# Shaping a nanobody against the RelE toxin

A tryptophan on a helix stands out from the binding site on RelE, the toxin of a gammaproteobacterial RelE/RelB toxin-antitoxin system. Around it lie hydrophobic side chains bordered by lysines and glutamates. Our binder is a 121-residue nanobody, numbered sequentially along the chain rather than by an antibody scheme. All structures and binding outcomes here are predictions, with no affinity experiments behind them.

Target sequence: MYIFKSKWFSKWAEKECLTDHALQETIRELGEGLNDGELGGHVYKKRAAIQGQGKRGGFRTIVAFKVGDKSFFMFGFSKNQRDNIGKKELKTLKLMAKELLGYSDIQLKKAIESGELIEVINHE

Starting nanobody: QVQLVESGGGLVQAGGSLRLSCAASGYTVSDYSMGWFRQAPGKEREGVAAMYAIFGVTLYADSVKGRFTISRDKGKNTVYLQMDSLKPEDTATYYCAASSNPLDIDAADHWGQGTQVTVSS

Backbone model:
């Protein structure tokens, strides 16, 4: 199982105090069918609680593309940043997911080497 | 201050190539979704190519797909548009744009002054 985040998402997650362990747990839950919205094109919305915080005010909403054994953290927001994803933004997310679905192993390796994809370490 | 400066425009024969550059200052190009737009006289500005902050995913207008390539060089903090197989209908002023909303390049909050591309038959 492979988990990736964009550089943009990584910076956002750091600011929001979402650890790689929280991201791994989010993917595990998505694999069990737990999500807060199926957006189409294998794109899912999932709320994640911040470490030790209650459900209100401490939730972050994560948008991920999950297909086969690969998961890609695409976007994230908190309630104080926005309420939801706009129609145009969703269209863009689905187009991005379609592009990612077409990536060859060489394209994935190149994206990792360039830093466009950052692997979330989920194995020991 | 965020500033975008385009260069590389000029006059070229149909079938030829040009490479446009967009030098950025005041921010890192990989932190923004970047786009190239164009506007011909009497026409609406249209999106040509985008490179999103999300995974560096690229998207193109149908009219340029297969002919144009957007890329970036983090070391030079520069975004490029390689334009091949140019046609007279590609004649326009080309603008570089940057959006702090990584999902919406059409809501770009920073624009360059533009560079002229003229394709003669």
């Amino acid at each position: 199982m492979y988990i990736f985040k964009s550089k943009w998402f990584s910076k956002w997650a750091e600011k929001e105090c979402l650890t790689d362990h929280a991201l791994q747990e989010t993917i595990r839950e998505l694999g069990e069918g737990l999500n807060d919205g199926e957006l189409g094109g294998h794109v899912y919305k999932k709320r994640a609680a911040i470490q030790g915080q209650g459900k209100r005010g401490g939730f972050r909403t994560i948008v991920a593309f999950k297909v086969g054994d690969k998961s890609f953290f695409m976007f994230g927001f908190s309630k104080n940043q926005r309420d939801n994803i706009g129609k145009k933004e969703l269209k863009t997310l689905k187009l991005m997911a379609k592009e990612l679905l077409g990536y060859s192993d060489i394209q994935l390796k190149k994206a990792i080497e360039s830093g466009e994809l950052i692997e979330v370490i989920n194995h020991e | 201050q965020v500033q975008l400066v385009e260069s590389g425009g000029g006059l070229v024969q149909a079938g030829g190539s040009l490479r446009l550059s967009c030098a950025a200052s005041g921010y890192t190009v990989s932190d923004y979704s970047m786009g190239w737009f164009r506007q011909a006289p009497g026409k609406e500005r249209e999106g040509v190519a985008a490179m999103y902050a999300i995974f560096g995913v690229t998207l193109y207008a149908d009219s340029v797909k297969g002919r144009f390539t957007i890329s970036r060089d983090k070391g030079k903090n520069t975004v490029y548009l390689q334009m091949d197989s140019l046609k007279p209908e590609d004649t326009a002023t080309y603008y570089c744009a940057a959006s702090s909303n990584p999902l919406d390049i059409d809501a770009a909050d920073h624009w360059g002054q533009g560079t002229q591309v003229t394709v003669s038959s």

That tryptophan, the target's Trp8, meets the binder's Ala53 and Ile54 in CDR2 and Pro102 in CDR3. Each trial adds binder mutations to the incumbent, the best design so far.

## Trial 1

Introducing P102F and D104W into CDR3 sharply lowers predicted affinity. Phe102 still meets the target's Trp8 and Phe75, but Trp104 lies against target Lys88 without the aspartate's salt bridge. The binder's Ala53 also parts from Trp8, and its Asp106 stops packing against Lys88. The added bulk may unsettle neighbouring contacts.

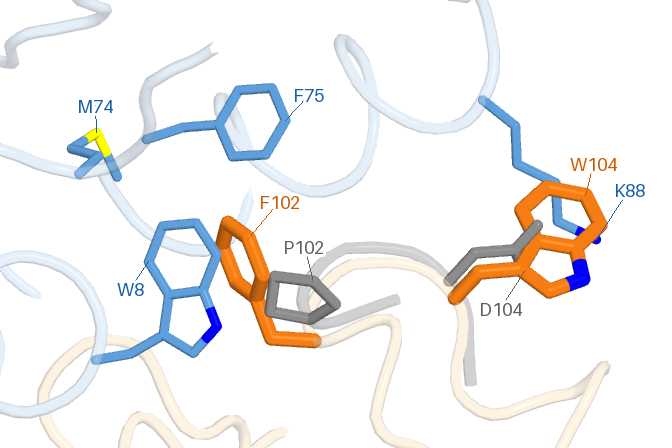
P102F and D104W near target Trp8, Phe75 and Lys88, with old side chains gray, new ones orange and target residues blue. Each close-up shows one of several predicted models, with close polar atoms joined by dashes; the text counts only contacts that most of the models share.

## Trial 2

The A53I, N101M variant is predicted to perform worse than the incumbent. Ile53 keeps contact with target Trp8, but in CDR3, Met101 only grazes Arg82 and Glu89, losing the asparagine's hydrogen bond to Glu89. The salt bridge from binder Asp31 to target Lys11 also disappears. These polar losses plausibly outweigh the extra hydrophobic surface.

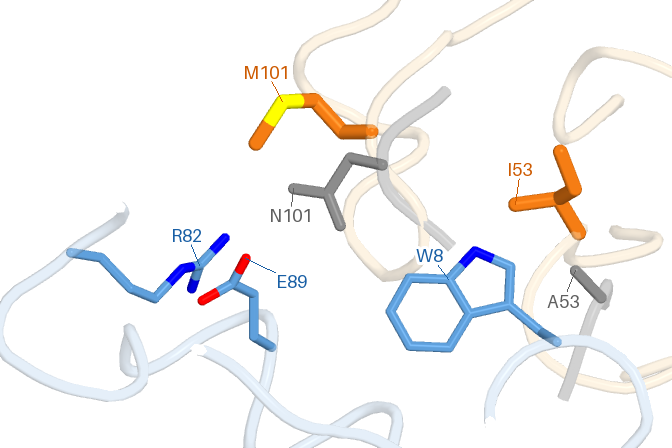
A53I and N101M beside target Trp8, Arg82 and Glu89.

## Trial 3

With D31F in CDR1 and T58N in CDR2, the binder underperforms the incumbent in the model. Phe31 merely brushes target Lys11, where aspartate forms a salt bridge. Asn58 finds no stable partner, though threonine has only a marginal contact with target Glu99 to lose. The missing charge pair is the likelier cause.

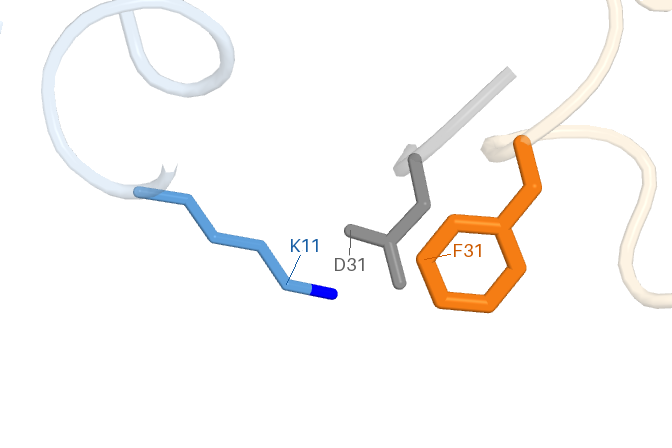
D31F beside target Lys11.

## Trial 4

Following D31F and L103W, predicted binding is greatly reduced. No reliable binding arrangement emerges, so the new contacts are unknown. Besides removing Asp31's salt bridge, this pair replaces a CDR3 leucine nestled among the target's Phe75, Glu89, Leu93 and Met96. Phe31 yields a docked model in trial 3, which suggests that tryptophan is too large for the leucine's place.

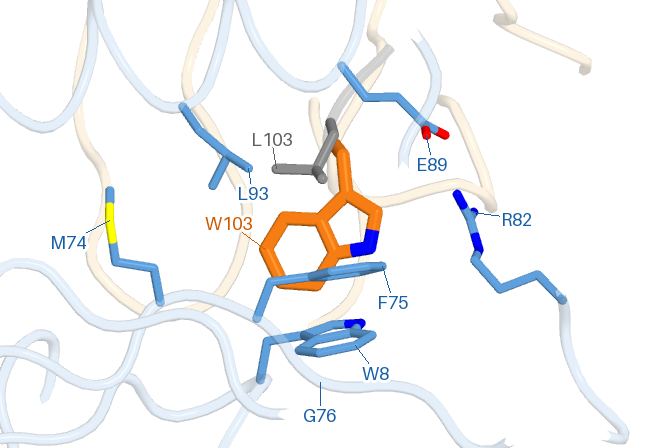
L103W, laid onto the earlier design's pose, among target Trp8, Phe75, Glu89 and Leu93.

## Trial 5

The V57I, T58K variant is predicted to be a stronger binder than the incumbent. In CDR2, Ile57 rests on the same target residues as valine: Met96, Glu99 and Leu100. Lys58, like threonine, only skims Glu99. Isoleucine's extra carbon might fill the space better, and lysine might feel the glutamate's charge, but the unchanged partners do not explain the gain. Both mutations are carried forward.

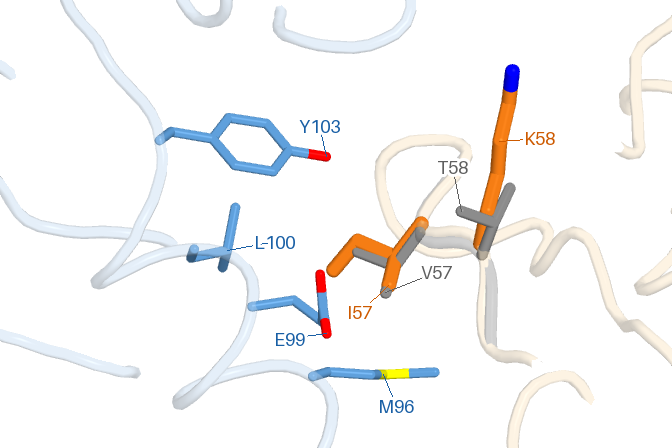
V57I and T58K near target Met96, Glu99 and Leu100.

## Trial 6

The I54S, D106E variant is likely to bind far less avidly than the incumbent. Ser54 hydrogen-bonds to the backbone of target Met74 and still touches Met96, but gives up isoleucine's packing against Trp8 and Met74. In CDR3, Glu106 preserves the salt bridge to target Lys88. A hydrogen bond appears to be poor compensation for the lost hydrophobic packing.

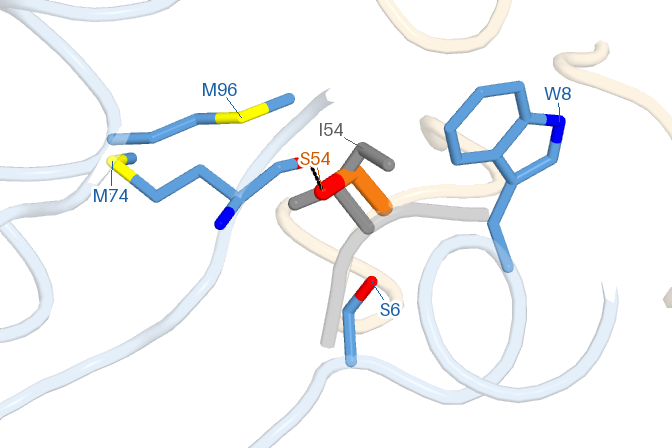
I54S among target Trp8, Met74 and Met96.

## Trial 7

Introducing Y52I and A53T into CDR2 greatly lowers expected affinity. Tyr52 spans the target's Thr92 and Met96, whereas the shorter isoleucine reaches only Thr92. Thr53 scarcely meets Trp8, which alanine packs against. Nearby, binder Phe55 gains target Tyr103 but loses Lys5, Ser6 and Phe72, suggesting that the loop sits differently.

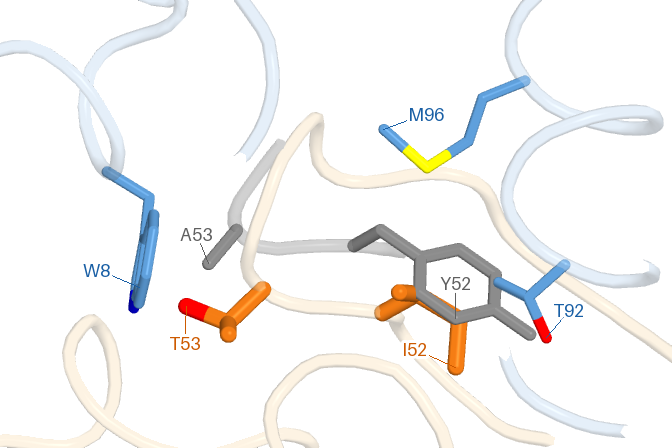
Y52I and A53T beside target Trp8, Thr92 and Met96.

## Trial 8

The F55Y, D106A variant is predicted to perform better than the incumbent. In CDR2, Phe55 lies among the target's Lys5, Ser6, Phe72, Phe73, Met74, Leu100 and Leu117. Tyrosine retains these partners, adds Phe4, and hydrogen-bonds to the backbone of Phe4, Lys5 and Phe73. Ala106 gives up the salt bridge to target Lys88 and makes no lasting contact.

Tyrosine seems well suited to a hydrophobic pocket lined with polar backbone groups, although the pairing prevents us from crediting it alone. Both mutations join the incumbent.

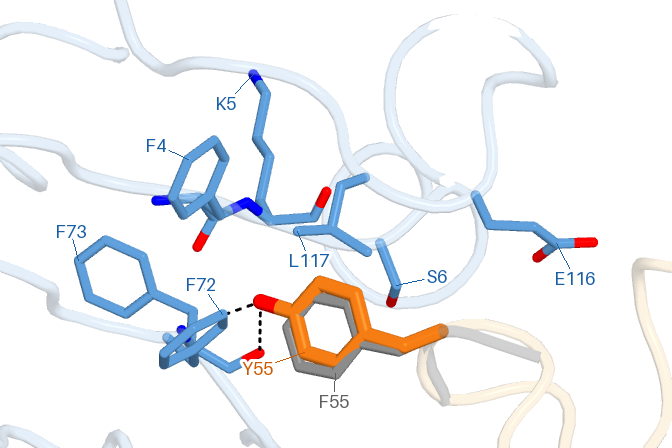
F55Y surrounded by target Phe4, Lys5, Ser6, Phe72, Phe73 and Leu117.

## Trial 9

With D31G and G56P, the binder underperforms the incumbent in the model. Gly31 cannot pair with target Lys11. In CDR2, Pro56 touches target Glu116, but glycine's backbone hydrogen bond to it is gone; proline has no amide hydrogen to donate. Binder Tyr55 also shifts, exchanging its bond to target Phe4 for one to Tyr103.

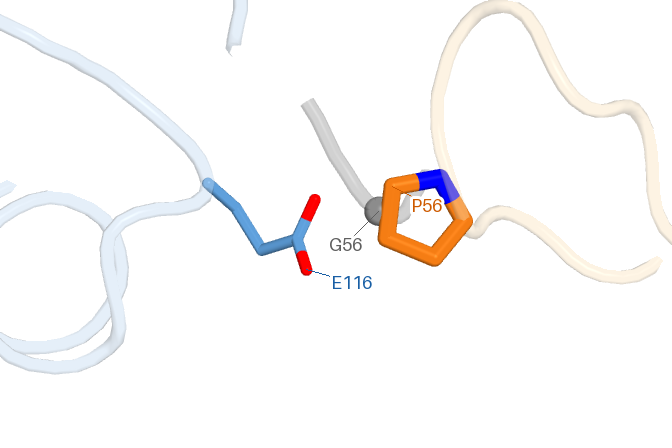
G56P beside target Glu116.

## Trial 10

Following I57L and P102S, predicted binding falls steeply. Leu57 touches the target's Leu95 and Met96 but leaves Glu99 and Leu100. Ser102 keeps Trp8 but loses Phe75, and binder Tyr52 parts from target Met96. Leucine and isoleucine are isomers, so their different contacts suggest that branching matters here, though the serine may account for the decline.

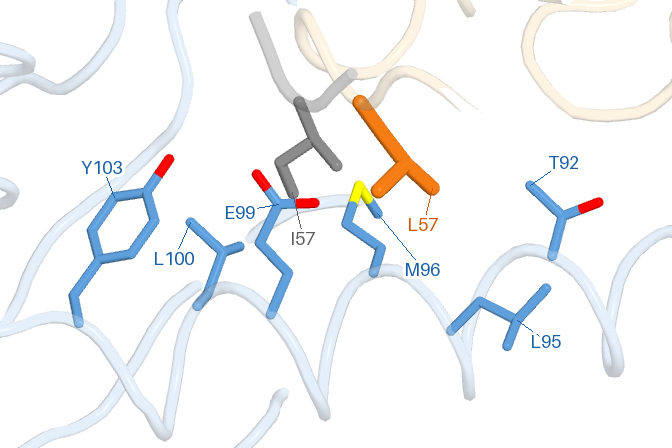
I57L near target Leu95, Met96, Glu99 and Leu100.

## Trial 11

The Y52G, Y55N variant is predicted to be a much weaker binder than the incumbent. The model cannot place it with confidence. Both CDR2 rings are gone, one from the target's Thr92 and Met96, the other from the pocket beside Phe72 and Phe73. Asparagine can form hydrogen bonds, but probably cannot replace the ring's packing.

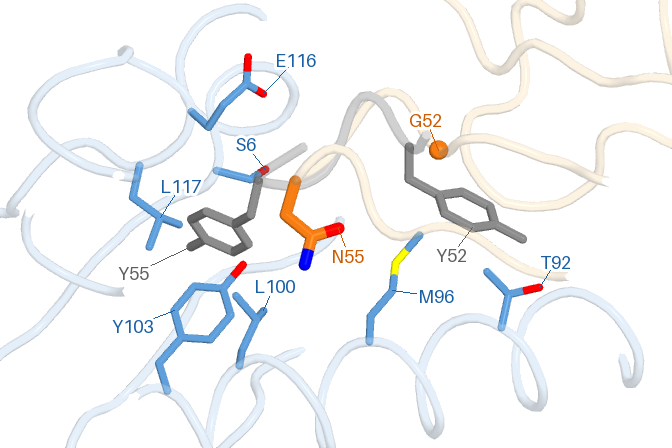
Y52G and Y55N near target Ser6, Thr92, Met96 and Leu117.

## Trial 12

The Y52R, Y55F variant is likely to bind far less avidly than the incumbent. Again its placement is uncertain. Phe55 forfeits tyrosine's hydroxyl, but it sits in this pocket in earlier designs. Suspicion therefore falls on Arg52, which substitutes a flexible, charged chain for the ring covering target Thr92 and Met96.

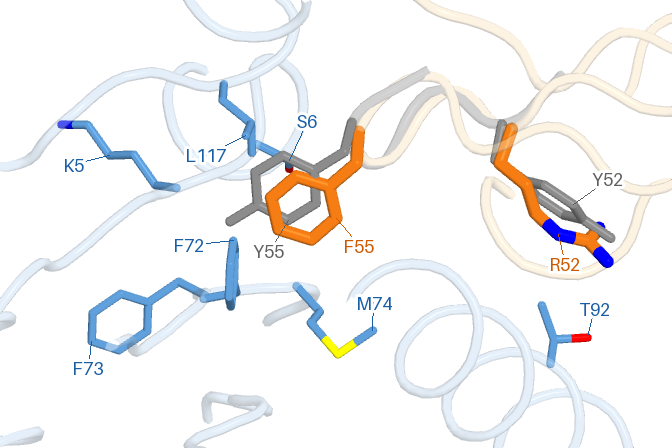
Y52R and Y55F near target Phe72, Phe73, Met74 and Thr92.

## Trial 13

Introducing G56Y and P102I sharply lowers computed affinity. Tyr56 leans on target Glu116 without glycine's backbone hydrogen bond, and binder Tyr55 loses target Phe4. Ile102 keeps proline's partners, Trp8 and Phe75, yet binder Ala53 leaves Trp8. Glycine's flexibility and proline's rigidity may each help set the shapes of their loops.

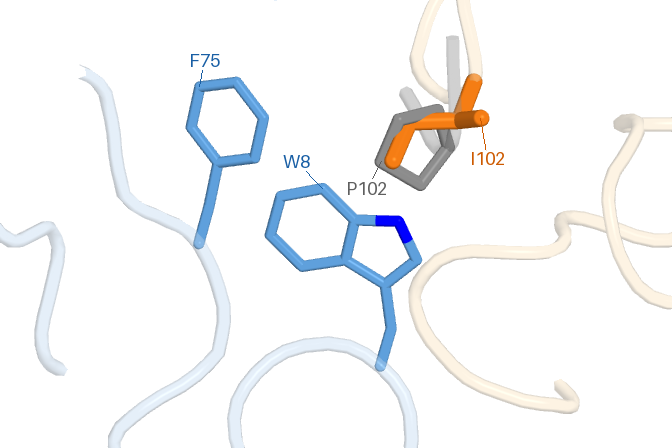
P102I against target Trp8 and Phe75.

## Trial 14

The D31W, L103R variant is predicted to perform far worse than the incumbent. It yields no trustworthy complex. Trp31 removes the charge that pairs with target Lys11, while Arg103 would bring a charge into the largely hydrophobic space by Phe75, Leu93 and Met96. Nearby Glu89 apparently offers too little compensation.

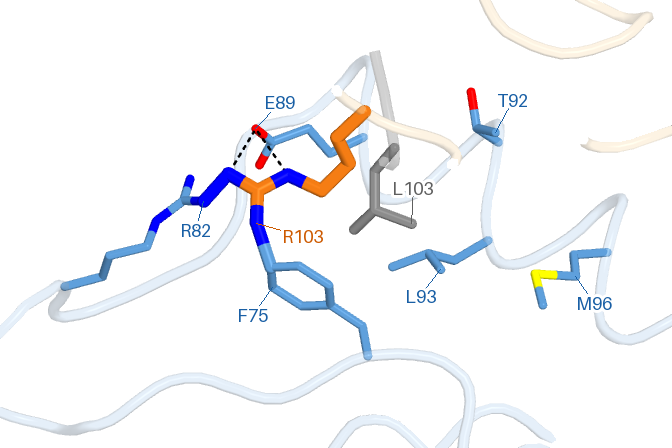
L103R among target Phe75, Glu89, Leu93 and Met96.

## Trial 15

With D31W and K58R, the binder falls far below the incumbent in the model. Trp31 spreads across the target's Trp8, Lys11, Trp12 and Lys15 but forms no salt bridge, and Arg58 loses lysine's faint contact with Glu99. Meanwhile, the binder's Tyr52 leaves Met96, Ala53 leaves Trp8, and Tyr55 loses its bond to Phe4. The broader CDR1 contact seems to come at the expense of CDR2.

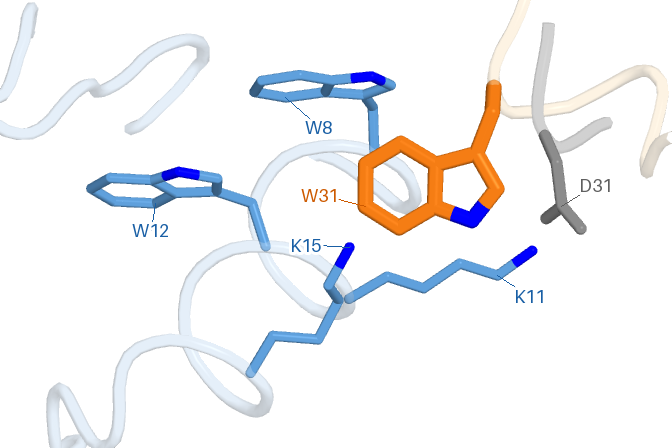
D31W against target Trp8, Lys11, Trp12 and Lys15.

## The final design

The best design carries F55Y, V57I, T58K and D106A. It is predicted to bind better than the starting nanobody, with a confidently modelled interface.

Final sequence: QVQLVESGGGLVQAGGSLRLSCAASGYTVSDYSMGWFRQAPGKEREGVAAMYAIYGIKLYADSVKGRFTISRDKGKNTVYLQMDSLKPEDTATYYCAASSNPLDIAAADHWGQGTQVTVSS

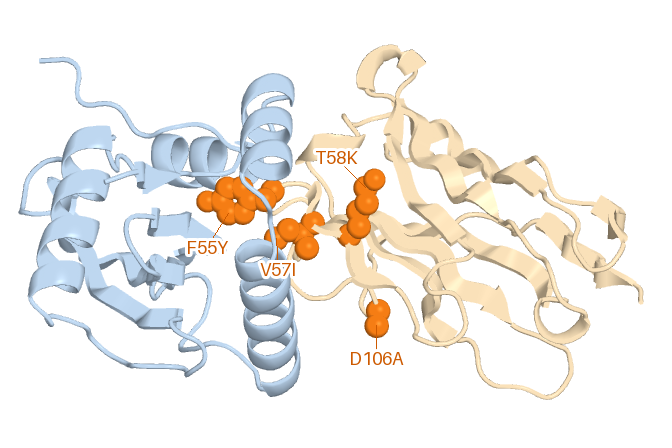
The final complex, with the target pale blue, the binder pale orange and side chains that differ from the start as orange spheres.

## What this target wants

Because the mutations come in pairs, preferences at single positions remain inferences. The predictions favor an interface centred on CDR2, with Tyr55 filling the pocket and bonding to the backbone of target Phe4, Lys5 and Phe73. Around it, they favor aromatic Tyr52 over the target's Thr92 and Met96, small Ala53 and hydrophobic Ile54 against Trp8, and branched Ile57 against Met96 and Leu100. In CDR3, compact Pro102 and aliphatic Leu103 cover the patch around target Phe75.

The favored polar contacts join binder Asp31 to target Lys11, Asn101 to Glu89, and the Gly56 backbone to Glu116. The framework's Arg72 also pairs with Glu116, though no trial tests it. Lys58 is accommodated, and the salt bridge from binder position 106 appears dispensable, at least alongside Tyr55.

The predictions discourage replacing Asp31, Tyr52, Gly56 or Pro102, making position 54 small and polar, and putting bulk or charge at position 103. They favor modest changes that preserve the existing packing over large side chains that disturb their neighbours.